Editing a nanobody against an AcrR family regulator

Our target is an AcrR family transcriptional regulator from Nonomuraea.

Target sequence: MKNRKEEIAAVAAELFARTGFRGTGMTEIAQRVGITEPGLLYHFRNKEGLLRAVIEWRDGRSLDFTREAAALGGLGTIREMPAFARRNREERGLTKLFAVLVAENLEPGAPAHEYFRERYRAMRALVTGALRTGQERGEIRADLDPEGKAAEIIATLDGLATQWLLDPEQVDLVERIEAYAQSLEHDLPR

Starting nanobody, numbered sequentially along the chain: QVQLQESGGGLVQPGGSLRLSCAASGFIASHYRMGWFRQAPGKEREFVAASFAVLDTTNYADSVKGRFTISTDNAKNTVYLQMNSLNSGDTAVYYCAARKSLFSDVPDPDSYGYWGQGTQVTVSS

Modelled complex:
Amino acid sequence: MKNRKEEIAAVAAELFARTGFRGTGMTEIAQRVGITEPGLLYHFRNKEGLLRAVIEWRDGRSLDFTREAAALGGLGTIREMPAFARRNREERGLTKLFAVLVAENLEPGAPAHEYFRERYRAMRALVTGALRTGQERGEIRADLDPEGKAAEIIATLDGLATQWLLDPEQVDLVERIEAYAQSLEHDLPR
Amino acid sequence: QVQLQESGGGLVQPGGSLRLSCAASGFIASHYRMGWFRQAPGKEREFVAASFAVLDTTNYADSVKGRFTISTDNAKNTVYLQMNSLNSGDTAVYYCAARKSLFSDVPDPDSYGYWGQGTQVTVSS
Repeated sequence: MKNRKEEIAAVAAELFARTGFRGTGMTEIAQRVGITEPGLLYHFRNKEGLLRAVIEWRDGRSLDFTREAAALGGLGTIREMPAFARRNREERGLTKLFAVLVAENLEPGAPAHEYFRERYRAMRALVTGALRTGQERGEIRADLDPEGKAAEIIATLDGLATQWLLDPEQVDLVERIEAYAQSLEHDLPR
Repeated sequence: QVQLQESGGGLVQPGGSLRLSCAASGFIASHYRMGWFRQAPGKEREFVAASFAVLDTTNYADSVKGRFTISTDNAKNTVYLQMNSLNSGDTAVYYCAARKSLFSDVPDPDSYGYWGQGTQVTVSS
């Protein structure tokens, strides 16, 4: 049954979210799954291969939502931000995993640096395209810099998620992103 | 409903050229990593080329570099494969595919979630 790889990836994702990629050992992962380290290596050649599998597992779950929201274009995409926030709140472990792994892979040469660089480039390009569609439709002002605004939107989502992860009692992720989306709906047309 | 429809295959002489098309419906092709694969009789499916139009990035198998070019027409939601300097080793059914994940192992056919029906390219000897 091929569920063994998925089980291992899920356990590794949980451990990576808690102690980071560099702080998590293959022996610890094998012990948590209930297998030997040679058994773990049978499925994943090395820790970097396991990291790639964890990222692929997470990426497949989240990227479809972003593409669907971006396909709406214009203010329609902006109006989907609260639904995005609710999904991130429901999937706290995955949201934390993303934040931890991004921080660990800022240096060129880190195992997932190029993946995260490409991931952010794709996210900015999708939001940029949605904003440009809004400009073409007359929903968003023509003098907006859509690339710059896309970066700001993504930065705000990431920053609010980080503050929420650190202090969920003081920062309500969904409420903050709802307010931000409403602010954008007033700002972008002008 | 997601669909990929290839066209443009046919019989061509060695050294000749063909342009394959992959019309996408039900999704915006530029939002996905799009790929071309090929399969000769009795062989495994082989990576040919891929592009991610929103990032203007492309990847090619070594066997086709410099001869094949992948491109996208966003207005037509269509991906192209321009094949030049064709030889008998290029004879195969060519498949268009779309990948959901941005994971870096572009040549792995198992990572592609949507596939077309294929178009036959035959290079006469």

However plausible they look, all the structures and binding effects here are computed, not measured.

We begin with L55Y, in the binder's CDR2. This mutant's affinity is estimated to be lower than that of the starting design, our reference. Tyrosine is bulkier and more polar than leucine, but neither version settles reliably on the target, so we have no contacts to explain the drop.

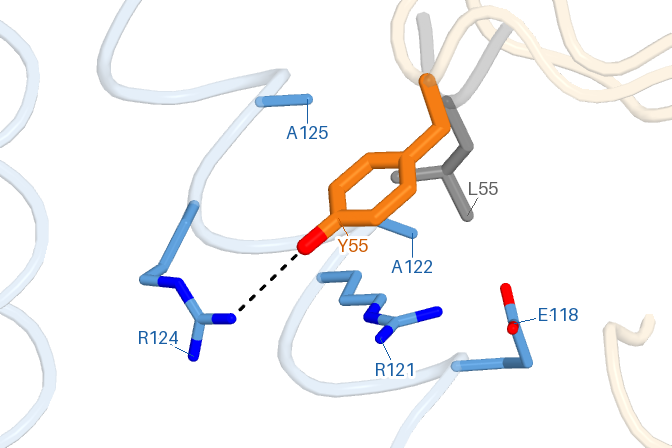
L55Y near target E118, R121 and A122, with the old side chain in gray, the new one in orange and the target's residues in blue. Dashes in these pictures mark polar contacts in a single prediction; the text goes by what most predictions agree on, which may be fewer bonds.

Next comes T57R, also in CDR2, and the predicted consequence for complex formation is a large gain. Where the threonine version had no dependable placement, the arginine forms a salt bridge with target E118. It also lies close to the target's like-charged R121, but the attraction apparently outweighs that cost. This mutant becomes the reference.

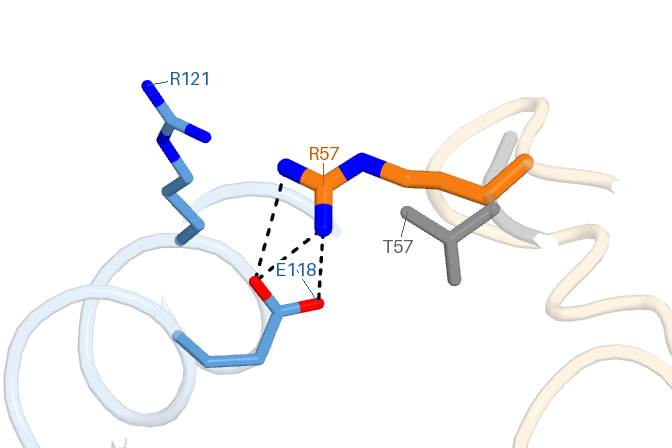
T57R with target E118 and R121.

Once V54P is made in CDR2, the modelled interaction is undermined. Valine rests against target A125, whereas proline only grazes A125 and L126. Binder H31 picks up contact with target A71, but binder L55 leaves target A122 and binder R33 loses its salt bridge to target E118. Proline's constrained backbone may be reshaping the loop.

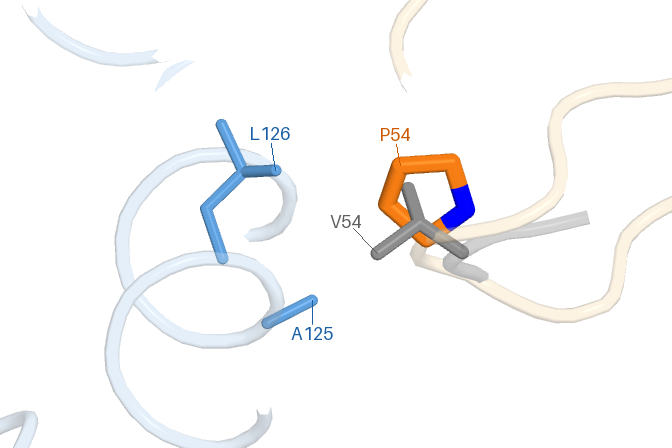
V54P beside target A125 and L126.

If we introduce K100H into CDR3, binding is expected to stay about the same. Lysine lies against target D64 and forms a salt bridge with it; histidine offers a hydrogen bond instead. Both keep a backbone hydrogen bond to target R67. A polar partner for D64 seems to be enough, and the reference keeps its lysine.

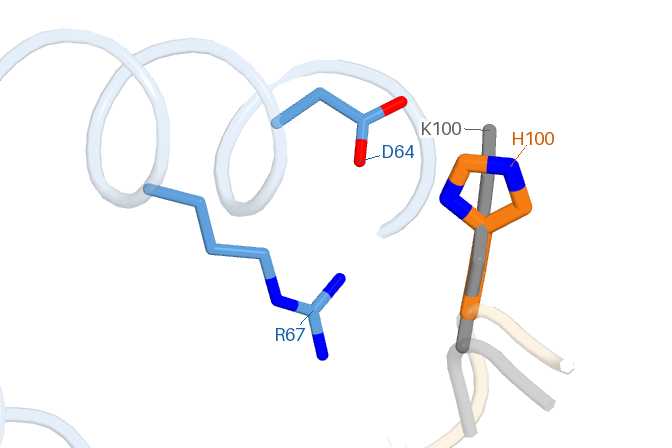
K100H with target D64 and R67.

The Y32F mutant, in CDR1, shows far poorer predicted binding. Only a hydroxyl is removed, and either ring lies against target R67. The salt bridge from binder R33 to target E118 disappears, but the contacts do not really account for so large a drop.

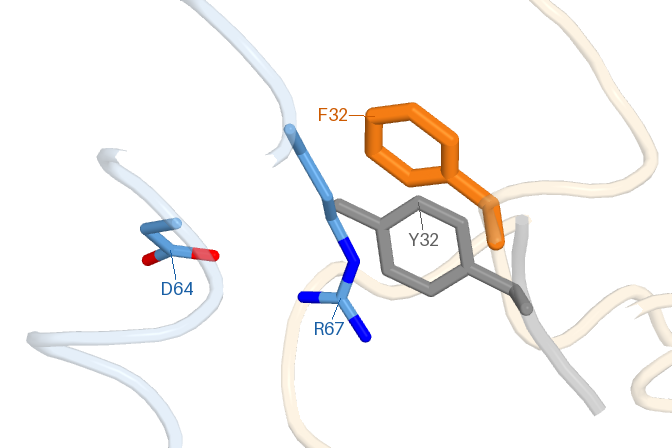
Y32F near target D64 and R67.

Back in CDR3, the L102Q mutant's affinity is estimated to be far below the reference's. Leucine nestles against target L63, Y115 and R119; with glutamine, no reliable complex emerges. We can infer that this patch, including the hydrocarbon stem of the arginine, prefers a nonpolar side chain to an amide.

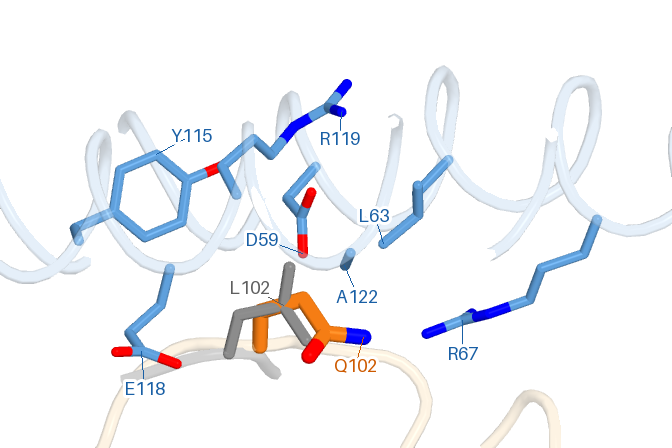
L102Q among target L63, Y115 and R119.

For S101G, one position earlier, the computed result is a loss in binding. Serine donates a hydrogen bond to target E56, while glycine keeps no consistent contact. The missing hydroxyl could be responsible, as could the extra flexibility that glycine gives the loop.

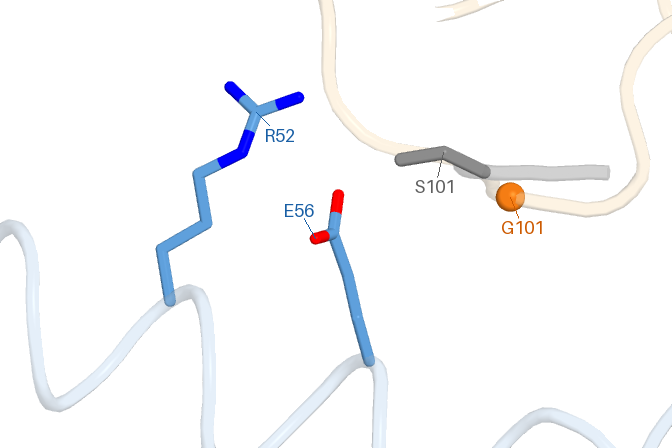
S101G near target R52 and E56.

With D105L, also in CDR3, the predicted interaction is severely undermined. Aspartate forms a salt bridge with target R52, and the leucine mutant has no trustworthy placement. Leucine is similar in shape but uncharged, which suggests that the negative charge matters here.

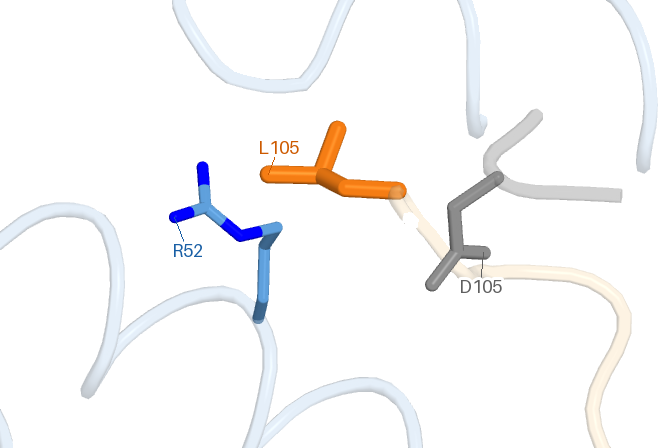
D105L beside target R52.

If R33H goes into CDR1, binding is expected to remain much as it is. Arginine forms a salt bridge with target E118, and histidine makes no lasting contact. That bridge therefore looks dispensable, perhaps because binder R57 also pairs with E118, and its loss is unlikely to explain V54P or Y32F on its own. The reference retains R33.

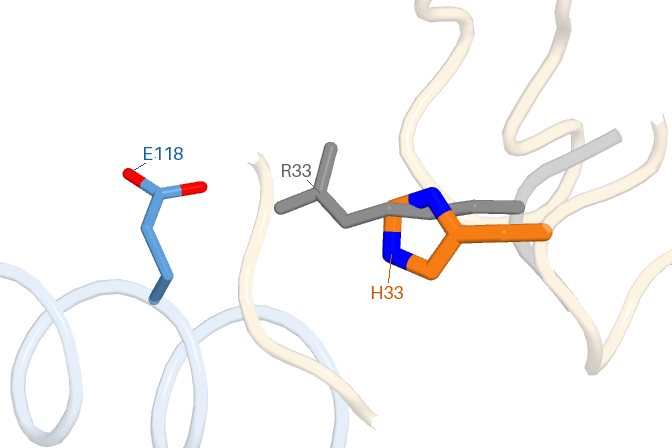
R33H with target E118.

A mutant combining Y32L in CDR1 with L55P in CDR2 shows much poorer predicted binding. In the reference, binder Y32 leans on target R67, and binder L55 covers target E118, R121 and A122. The mutant finds no convincing position on the target. Losing the aromatic ring or constraining the loop could each do harm, and we cannot separate them.

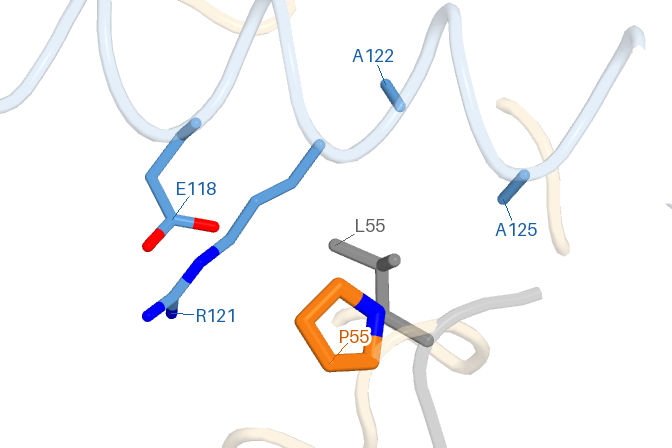
L55P, one edit of the pair, near target E118, R121 and A122.

Now take S101D together with D105A, both in CDR3. Affinity is estimated to be far lower than the reference's. The original side chains provide a hydrogen bond to target E56 and a salt bridge to target R52, and the mutant cannot be placed with confidence. We have put a negative charge near acidic E56 and removed one from beside basic R52, so either edit might be responsible.

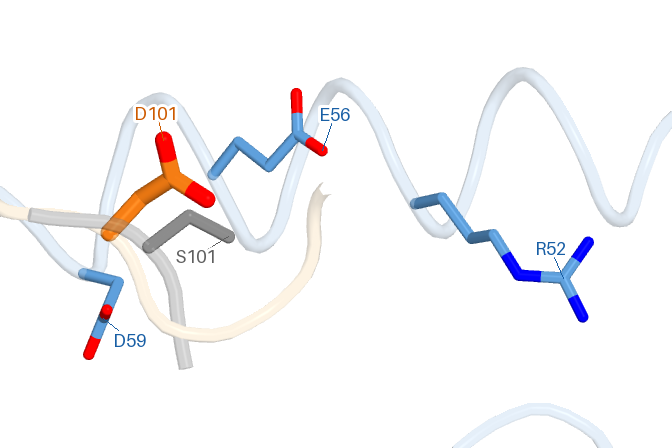
S101D, one edit of the pair, near target R52, E56 and D59.

L102N brings a large predicted loss in complex formation. Leucine's contacts with target L63, Y115 and R119 again give way to an uncertain complex. Asparagine is shorter than glutamine and fares badly too, supporting the idea that polarity is the problem at this position.

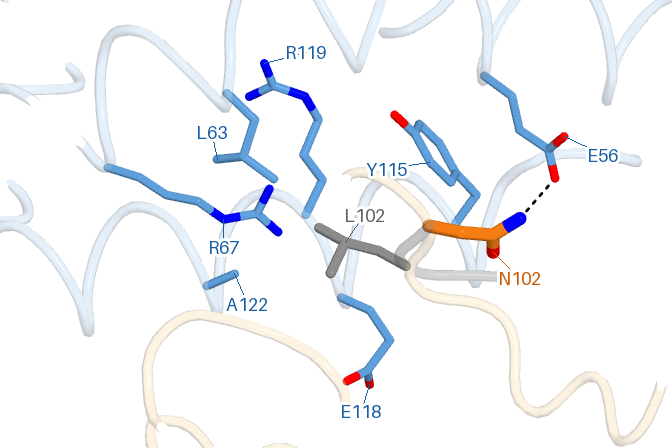
L102N among target L63, Y115 and R119.

Once D105W is made, the modelled interaction is weakened. The salt bridge to target R52 goes, and tryptophan finds no stable contact in its place. Binder S101 also loses its hydrogen bond to target E56, and binder L102 comes away from target Y115. Binder R99 no longer sits near the like-charged target R52, but that relief seems insufficient. As with leucine, a nonpolar replacement appears unable to stand in for the acid.

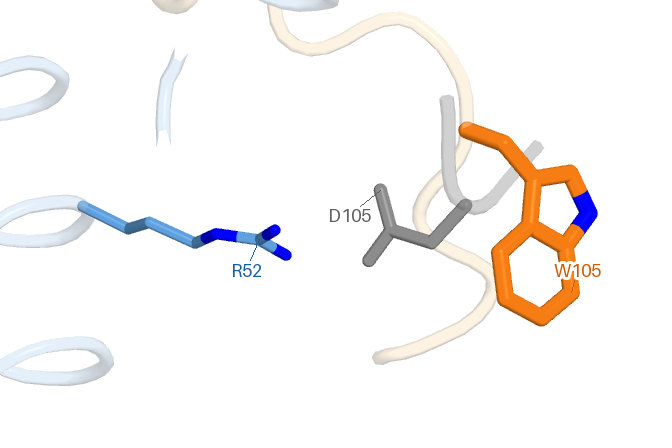
D105W beside target R52.

If we put L55K into CDR2, binding is expected to weaken sharply. Leucine fits against target E118, R121 and A122, while the lysine mutant has no well-defined binding mode. You might expect lysine to pair with E118, but target R121 and binder R57 already bring positive charge to this area. Compact nonpolar packing probably suits it better.

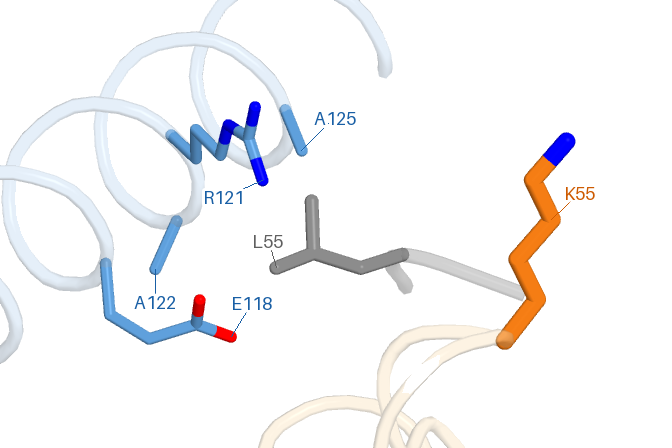
L55K laid onto the reference's pose, with target E118, R121 and A122.

The L102W mutant shows better predicted binding. Tryptophan keeps leucine's contacts with target L63 and R119, gives up Y115, and reaches A122, M123 and L126, while its backbone hydrogen bonds to target D59. Unlike the amides, it offers a broad nonpolar surface, which plausibly fills this patch more completely.

Its neighbours adjust too. Binder V54 meets target L126, binder K100 meets target G60, and binder R99 forms a salt bridge with target E56. The bridge from binder R33 to target E118 and the hydrogen bond from binder S101 to target E56 are lost, so neither is essential in this setting. We carry W102 into the new reference.

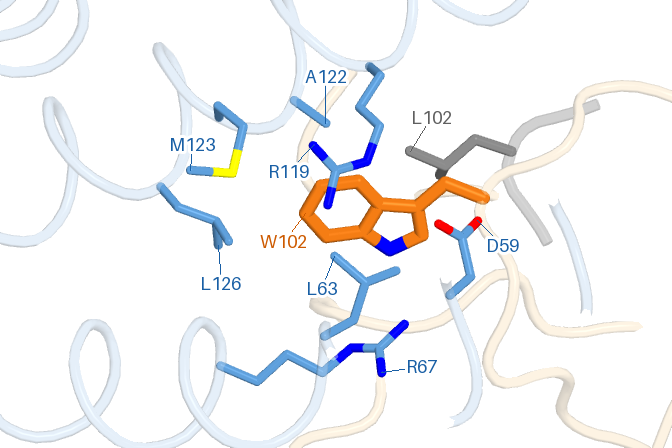
L102W with target D59, L63, R119, A122, M123 and L126.

In CDR1, the H31Y mutant's affinity is estimated to be higher than the reference's. Tyrosine preserves histidine's backbone hydrogen bond to target R67 and its packing against R67 and L126, and it extends to target A71. Over in CDR3, binder V106 gains contact with target R52. The larger ring likely covers more of the helical surface, where alanine leaves room. Y31 joins the reference.

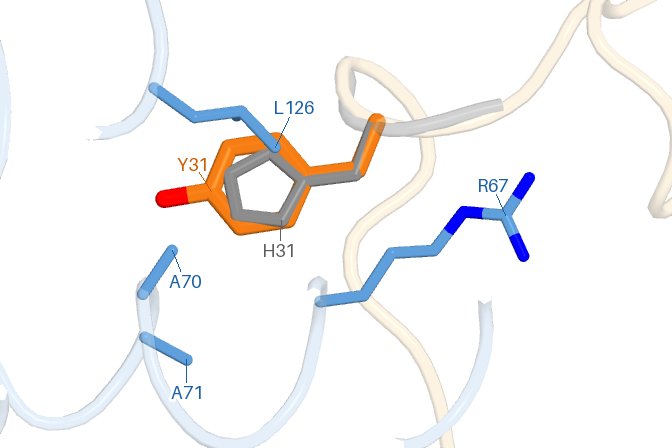
H31Y with target R67, A70, A71 and L126.

For L55W, the computed consequence is a large loss in binding. Leucine in the current reference touches target R121 and A122, and with tryptophan the placement becomes unreliable. Taken with the tyrosine and lysine mutants, this suggests a close-fitting site that tolerates neither extra bulk nor charge.

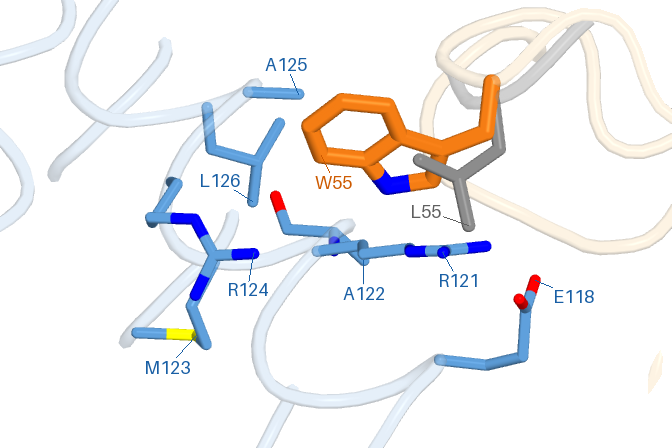
L55W laid onto the reference's pose, with target E118, R121, A122 and A125.

Once R57K in CDR2 and F103L in CDR3 are made together, the predicted interaction is strengthened. Lysine keeps the salt bridge to target E118 and now packs against it too, still near target R121. Leucine retains phenylalanine's contacts with target R52, I55 and Y115 and adds E56, while binder V106 loses touch with target R52. Both smaller side chains may fit more snugly, but we cannot credit either alone. Both are carried forward.

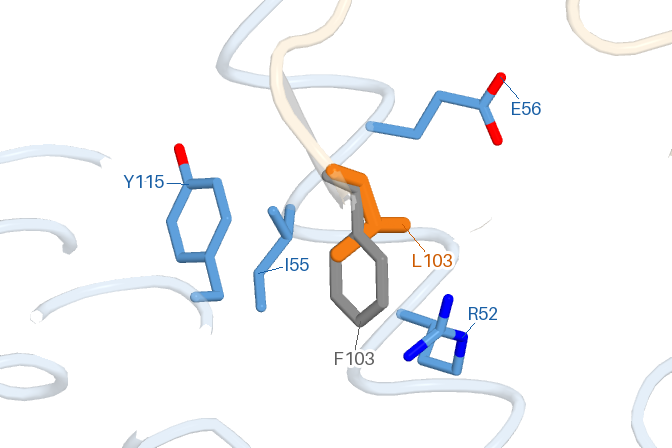
F103L, one edit of the pair, with target R52, I55, E56 and Y115.

That gives us the best design overall, which differs from the start by H31Y, T57K, L102W and F103L. It is predicted to bind far better than the start, with a confidently modelled interface.

Final sequence: QVQLQESGGGLVQPGGSLRLSCAASGFIASYYRMGWFRQAPGKEREFVAASFAVLDKTNYADSVKGRFTISTDNAKNTVYLQMNSLNSGDTAVYYCAARKSWLSDVPDPDSYGYWGQGTQVTVSS

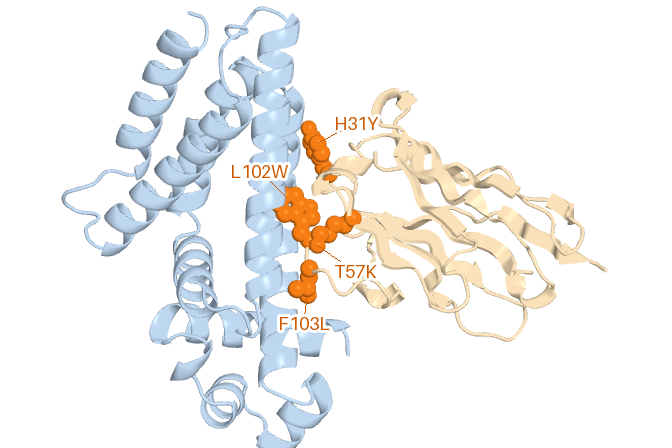
The whole final complex, with the target in pale blue, the binder in pale orange and the side chains that differ from the start as orange spheres.

So what does this helical surface want from a binder? The predictions favor a nonpolar centre, with tryptophan at binder position 102 against target L63, R119, A122, M123 and L126, and leucine beside it at 103 against target I55 and Y115. In CDR1 they favor tyrosines at 31 and 32, both on target R67. In CDR2 they favor the modest aliphatic side chains of V54 and L55, along target R121, A122 and A125.

Around that centre, they favor matched charges: a basic residue at binder position 57 for target E118, and aspartate at 105 for target R52. In the final model, binder R99 and K100 pair with target E56 and D64, and binder S101 hydrogen bonds to target D59. Not every salt bridge counts equally, since histidine does about as well at binder position 33 or 100.

On the binder, the predictions argue against amides at 102, nonpolar replacements at 105, glycine at 101, proline at 54, removing the hydroxyl at 32, and bulk or positive charge at 55. They favor larger aromatic side chains only where the target seems to have room, at 31 and 102.